User: The target is a TusA family sulfurtransferase from the TACK group.

Target sequence: MDIEKLDVRGKMCPLPVAFTKRKLDAMASGQLLEVTGEGELEFDNVQRWVKNQGHEVVEASRSGGEFKVLVKKR

Starting antibody Fv, with heavy (HC) and light (LC) chains each numbered sequentially: VH: EVQLVESGGGLVQPGGSLRLSCATSGYSLTNTYMHWMRQAPGKGLEWVAGIIAEDGRTSYADSVKGRFTISVDKSKNTLYLQMNSLRAEDTAVYYCARQDWNFDYTPFTIKLVWGQGTLVTVSS VL: DIQMTQSPSSLSASVGDRVTITCRASQDIDFALNWYQQKPGKAPKLLIYYADNLESGVPSRFSGSGSGTDYTLTISSLQPEDFATYYCQQVDEPPFTFGAGTKVEIK

The predicted pose of the binder on its target:
Amino acid sequence: MDIEKLDVRGKMCPLPVAFTKRKLDAMASGQLLEVTGEGELEFDNVQRWVKNQGHEVVEASRSGGEFKVLVKKR
Amino acid sequence: EVQLVESGGGLVQPGGSLRLSCATSGYSLTNTYMHWMRQAPGKGLEWVAGIIAEDGRTSYADSVKGRFTISVDKSKNTLYLQMNSLRAEDTAVYYCARQDWNFDYTPFTIKLVWGQGTLVTVSS
Amino acid sequence: DIQMTQSPSSLSASVGDRVTITCRASQDIDFALNWYQQKPGKAPKLLIYYADNLESGVPSRFSGSGSGTDYTLTISSLQPEDFATYYCQQVDEPPFTFGAGTKVEIK
Repeated sequence: MDIEKLDVRGKMCPLPVAFTKRKLDAMASGQLLEVTGEGELEFDNVQRWVKNQGHEVVEASRSGGEFKVLVKKR
Repeated sequence: EVQLVESGGGLVQPGGSLRLSCATSGYSLTNTYMHWMRQAPGKGLEWVAGIIAEDGRTSYADSVKGRFTISVDKSKNTLYLQMNSLRAEDTAVYYCARQDWNFDYTPFTIKLVWGQGTLVTVSS
Repeated sequence: DIQMTQSPSSLSASVGDRVTITCRASQDIDFALNWYQQKPGKAPKLLIYYADNLESGVPSRFSGSGSGTDYTLTISSLQPEDFATYYCQQVDEPPFTFGAGTKVEIK
């Protein structure tokens, strides 16, 4: 199974959410997207928005100031 | 409705200092990016500085880095620009701008509103 | 810093004309581009955010398109109130640089 990737490191709010939305809109239901970014506010916002849209947060982690969120498109 | 009112502009000598204020009304500053932009007479727009109101992260244009300081007082809903070591090329109308986003609605929304501007003239 | 090359610098057009204005970024900005309208003596007004999203209250004759480094603002049928200066701004990363502007004048 191929995991789509999106790198939003260096992007400040609201861009991580905006780019995640744009990427997911081009994906099919059930596909996986790994979002890599930076910042606590950006991490929280990506997760909150993804859940509010009905997608699944499969995994979310932070390390060294960076985050990864694995999203399964509804 | 968001409203922005700039104040503090005026005539100042080169090397001087001036503090601009931008009073904002409407929404809380939770999901807000505040900006200062400027426009020299007869010229185009230039972005000067920005601040994420919630966590205080700032950024500056190279032309003002080290001389200008952006800040926000959340209790007063007021954005500031402290301008030091002013130069003739800093002469411009200074606009504040407020960018709000909301991720709780579907679809999410972005709003960006400009103030009416305050003139800063740096001249001998 | 990301440089924004906006063209043309000015144009003359008649009411009813289709007008296109372009911006080119010095690097891929991933749709992070806003368009503004400014009338003389007034503050700028947001028209389009993130390349192709029409701001609330902006007439549908305005549209944005593009990707990567190349972006376009289109006015499908120019109206008298559309004579103004238009600016693009990349909002991908600070400093959030503007194009030099396009003045749209009555022919």

Advisor: Every structure and effect here is predicted, with no measured binding data involved.

User: I only have budget for variants that improve binding. Does HC Y105W qualify?

Advisor: It doesn't; predicted binding is flat. Either ring only grazes target Q53, so the larger one seems to find nothing extra to grip. The starting design remains the reference.

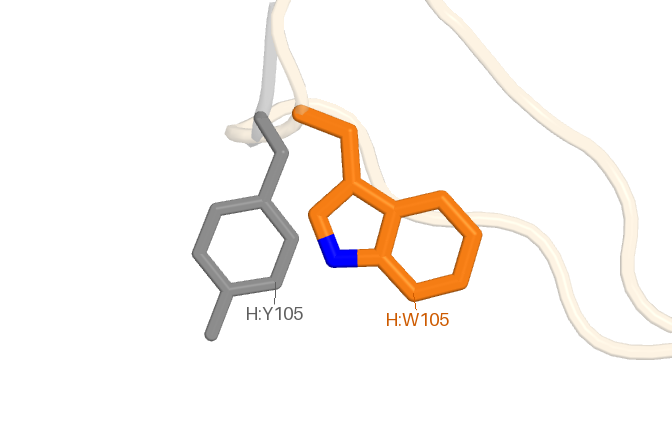
HC Y105W, with the old side chain gray and the new one orange; target residues, blue in close-ups, are too distant to appear here. Here and below, any dashes link polar atoms that lie close in one sampled model; the description keeps to bonds found in a majority of the models.

User: If HC D55F and LC V91S were made, would binding suffer?

Advisor: Yes, predicted binding suffers badly. In the reference, HC D55 brushes target L41 and LC V91 brushes target L15. The variant has no reliable pose, so the contacts can't explain the loss or assign it to either change.

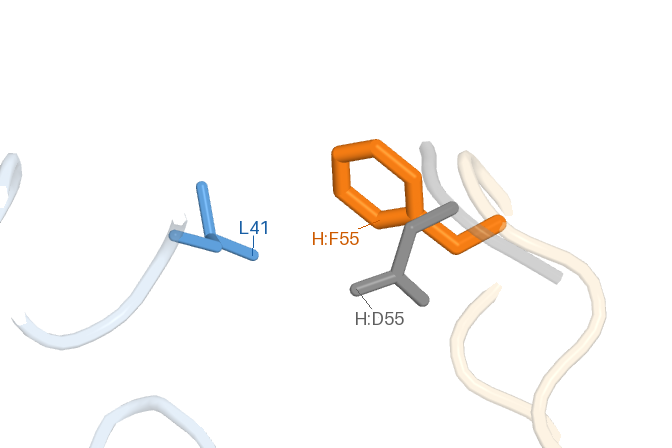
HC D55F beside target L41.

User: Does HC E54Q/W101F leave affinity intact?

Advisor: No, predicted affinity drops. HC 54 stays at the fringe of target L41. HC F101, in CDR-H3, rests on target C13 and P14 as the tryptophan did, and HC F108 and LC Y50 even gain packing. The smaller ring or the lost charge might matter, but the contacts don't show why.

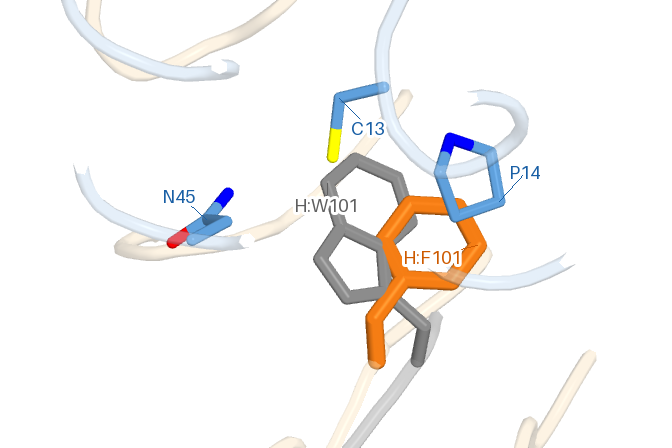
HC W101F with target C13, P14 and N45.

User: True or false: LC I29Y/F31L binds less tightly than the reference.

Advisor: False; computed binding is roughly equal. LC 29 makes no lasting contact either way. LC F31 lies against target R22, whereas leucine just reaches target F19. LC D30 loses its packing on F19 and LC D52 its salt bridge to R22, while LC A32 gains target L15, perhaps in compensation. Neither change is kept.

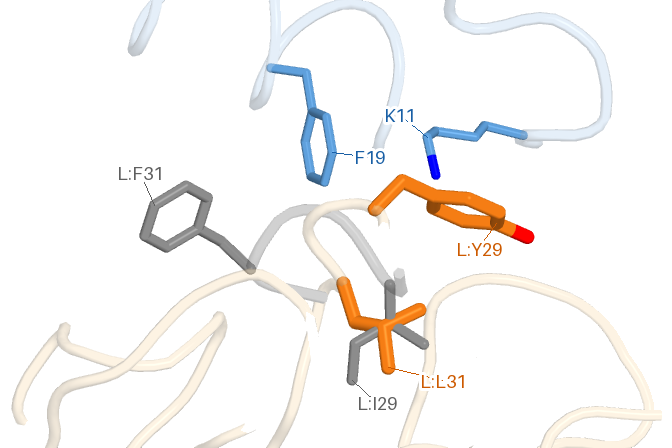
LC I29Y/F31L near target K11 and F19, with the old binder overlaid on the new pose.

User: Pick the word for HC Y33F/F103Y binding: stronger or weaker?

Advisor: Neither; it is predicted to be about equal. HC 33 covers target M12 with or without its hydroxyl. HC Y103 keeps the phenylalanine's contacts with target P14, V17 and N45, adds a hydrogen bond to N45 and loses W49. HC D104 gains a hydrogen bond to target N52. These trades may cancel, and the reference stands.

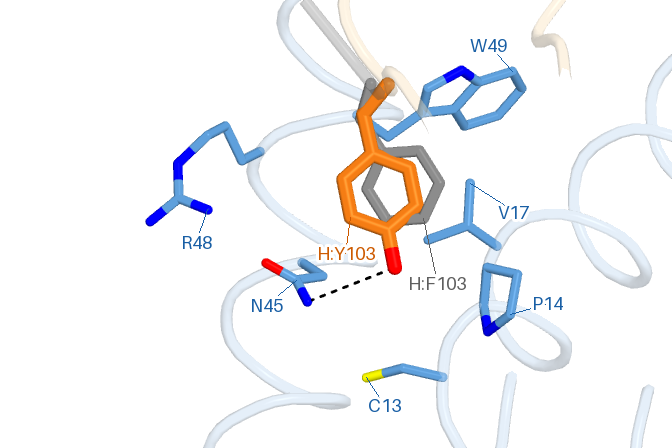
HC F103Y among target C13, P14, V17, N45, R48 and W49.

User: If we make HC T106D/P107G, do we lose affinity?

Advisor: No, the prediction is a gain, and this becomes the reference. HC 106 gives up its hydrogen bond to target Q53 and now only skims it. HC P107 had no stable contact, while glycine lightly meets target W49 and Q53. Removing proline's rigid ring may let CDR-H3 settle against that helix, though neither change is tested alone.

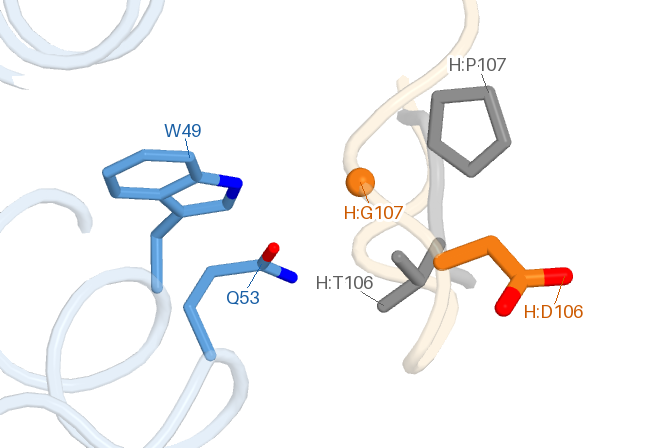
HC T106D/P107G beside target W49 and Q53.

User: On my improvements-only budget, does HC Y105K qualify?

Advisor: It doesn't; modelled binding is level. Tyrosine grazes target N52 and Q53, and the lysine variant makes a backbone hydrogen bond to Q53. Since tryptophan was also neutral, this side chain probably matters little.

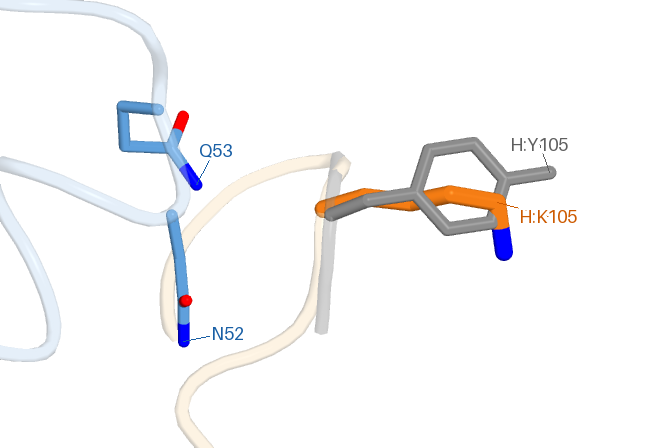
HC Y105K near target N52 and Q53.

User: Would binding suffer with LC N53T/E55L?

Advisor: No, it is expected to hold steady. LC N53 has a glancing contact with target R22 that threonine lacks, and LC 55 engages nothing before or after. Both CDR-L2 positions appear peripheral, and the reference stays.

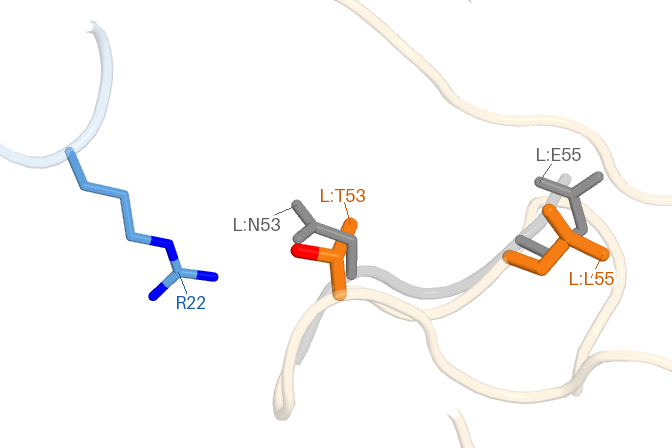
LC N53T/E55L with target R22.

User: Does HC F103V leave affinity intact?

Advisor: No, predicted affinity actually increases, making this the new reference. Phenylalanine sits against target V17, N45, R48 and W49. Valine keeps the last three and adds a backbone hydrogen bond to target N52. HC D104 also regains a salt bridge to R48, and HC F108 reaches W49. A compact side chain probably lets the loop seat better than either aromatic ring does.

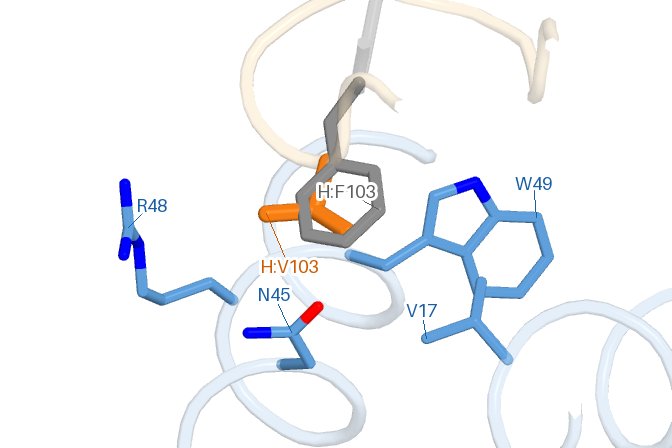
HC F103V among target V17, N45, R48 and W49.

User: True or false: HC S28T/A53V binds less tightly than the reference.

Advisor: False; the two are predicted to bind about equally. Neither position holds a contact with the target before or after, so the added bulk likely goes unused and isn't kept.

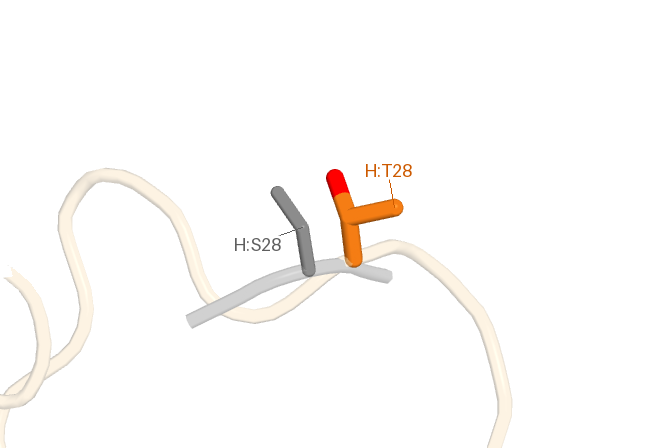
HC S28T, with no target residue near enough to draw.

User: Is LC F31R binding stronger or weaker?

Advisor: Much weaker, by prediction. Arginine still lies against target R22, but now puts two positive charges together. LC A32 picks up target L15, while HC F108 loses target K21. Repulsion is the likely cause, since uncharged leucine was tolerated here alongside LC I29Y.

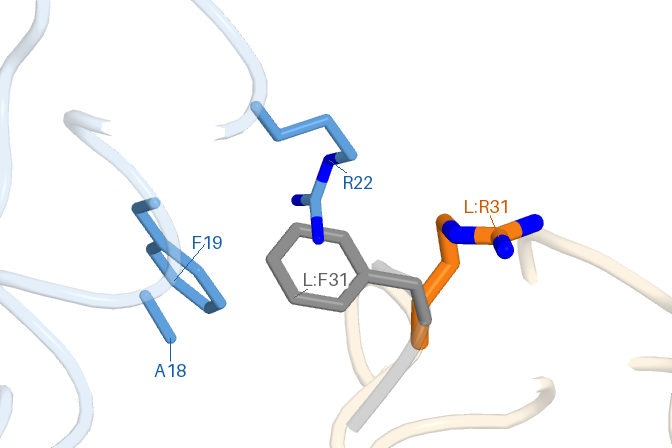
LC F31R facing target A18, F19 and R22.

User: If we make LC D30F/A32V, do we lose affinity?

Advisor: No, computed affinity rises, and this is now the reference. LC 30 still contacts target F19, but with an aromatic ring in place of a carboxylate. LC A32 only brushed target L15, whereas valine presses on both L15 and F19. CDR-L1 plausibly matches this hydrophobic helix face better, though the credit can't be divided.

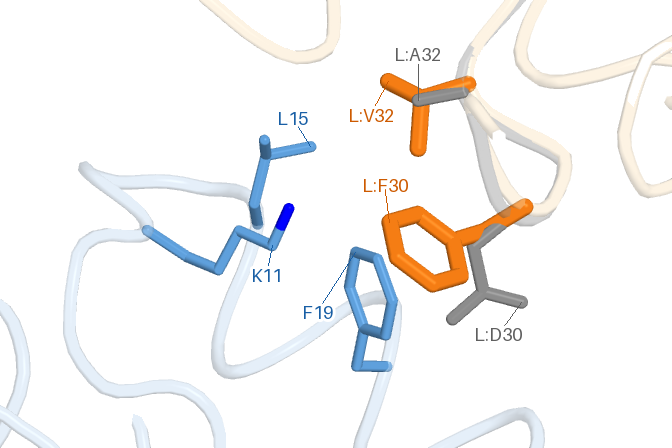
LC D30F/A32V with target K11, L15 and F19.

User: Does LC Y50R/D92I earn a place in my budget?

Advisor: It doesn't; predicted binding falls sharply. LC Y50 covers target L15 and A18 and has a backbone hydrogen bond with R22, and arginine keeps none of this. LC I92 trades a salt bridge to target K11 for packing on K11 and F19. HC G107 loses backbone hydrogen bonds to target W49 and Q53, and HC F108 loses W49, though HC D104 gains a bond to target N52. Both changes make the binder more positive near basic target residues, which may contribute.

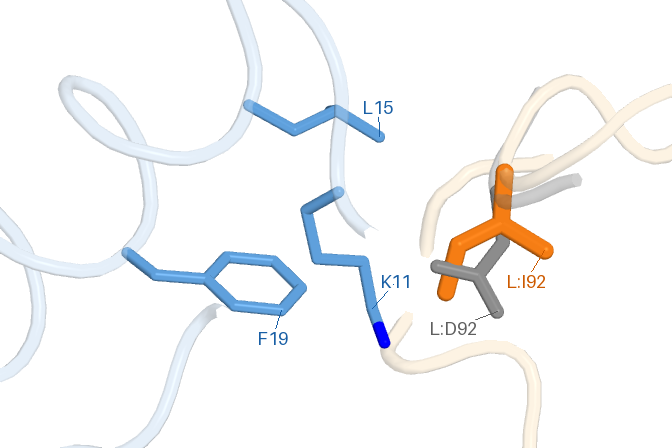
LC D92I with target K11, L15 and F19.

User: If HC F108L and LC F31P were made, would binding suffer?

Advisor: Yes, heavily, according to the prediction. HC F108 spans target P14, V17, A18, K21 and W49, but leucine reaches only the first three. Proline at LC 31 keeps target F19 and R22 and loses A18. LC F30 shifts from F19 to R22, and HC G107 loses its backbone bonds. Reduced coverage or a distorted CDR-L1 could each be responsible.

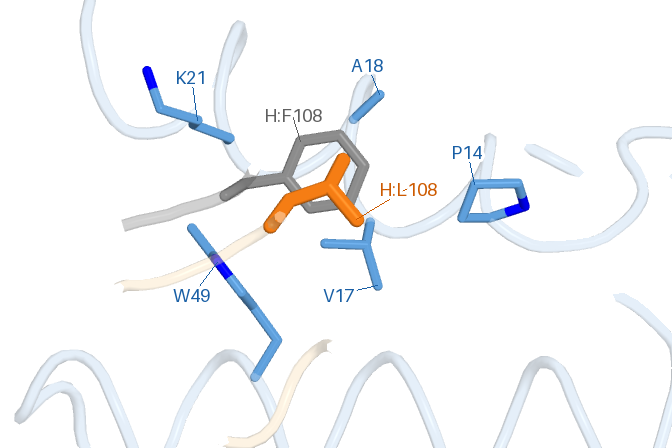
HC F108L among target P14, V17, A18, K21 and W49.

User: Is affinity intact with HC D104P and LC D52E?

Advisor: No, predicted affinity drops steeply. LC E52 preserves the salt bridge to target R22, but HC P104 loses the one to target R48. Neighboring HC V103 also lets go of target N45, R48 and N52. That points toward proline disturbing the loop, although the pairing leaves it unproven.

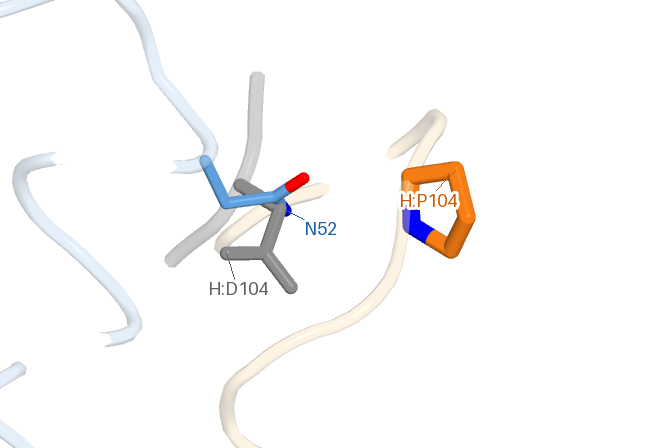
HC D104P near target N52, with the old binder overlaid on the new pose.

User: Which design is best overall, and what does this target want?

Advisor: The best carries HC F103V/T106D/P107G and LC D30F/A32V. It is predicted to bind far better than the start, with a confidently modelled interface.

Its sequence: VH: EVQLVESGGGLVQPGGSLRLSCATSGYSLTNTYMHWMRQAPGKGLEWVAGIIAEDGRTSYADSVKGRFTISVDKSKNTLYLQMNSLRAEDTAVYYCARQDWNVDYDGFTIKLVWGQGTLVTVSS VL: DIQMTQSPSSLSASVGDRVTITCRASQDIFFVLNWYQQKPGKAPKLLIYYADNLESGVPSRFSGSGSGTDYTLTISSLQPEDFATYYCQQVDEPPFTFGAGTKVEIK

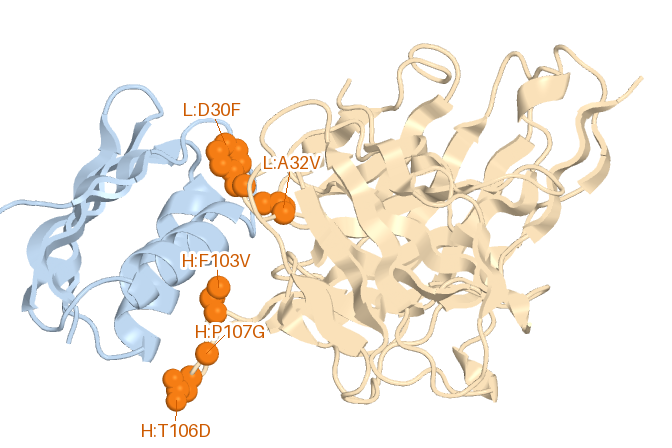
The final complex, with the target pale blue, the binder pale orange and side chains that differ from the start as orange spheres.

The predictions favor a hydrophobic center. In CDR-H3, that means HC W101 on target C13 and P14, compact HC V103 against target V17, N45, R48 and W49, and aromatic HC F108 reaching from target P14 to W49. HC D106 with G107 suits the loop, whose backbone bonds to target W49, N52 and Q53. Nonpolar LC F30, F31 and V32, together with LC Y50, cover target L15, A18 and F19. HC Y33, HC I52 and LC P94 surround target M12.

Around that center, the favored design pairs opposite charges: HC D104 with target R48, LC D92 with target K11, LC D52 with target R22, and HC R57 with target E42. None of these is tested alone, and the R22 bridge disappears in one variant without a net predicted cost.

The clearest thing to avoid is positive charge at LC 31, beside target R22. Paired changes also argue for caution with proline at HC 104 or LC 31, smaller residues at HC 101 or 108, replacing LC Y50 or D92, and HC D55F with LC V91S. The changes tried at HC 28, 53 and 105 and LC 53 and 55 bring no predicted benefit.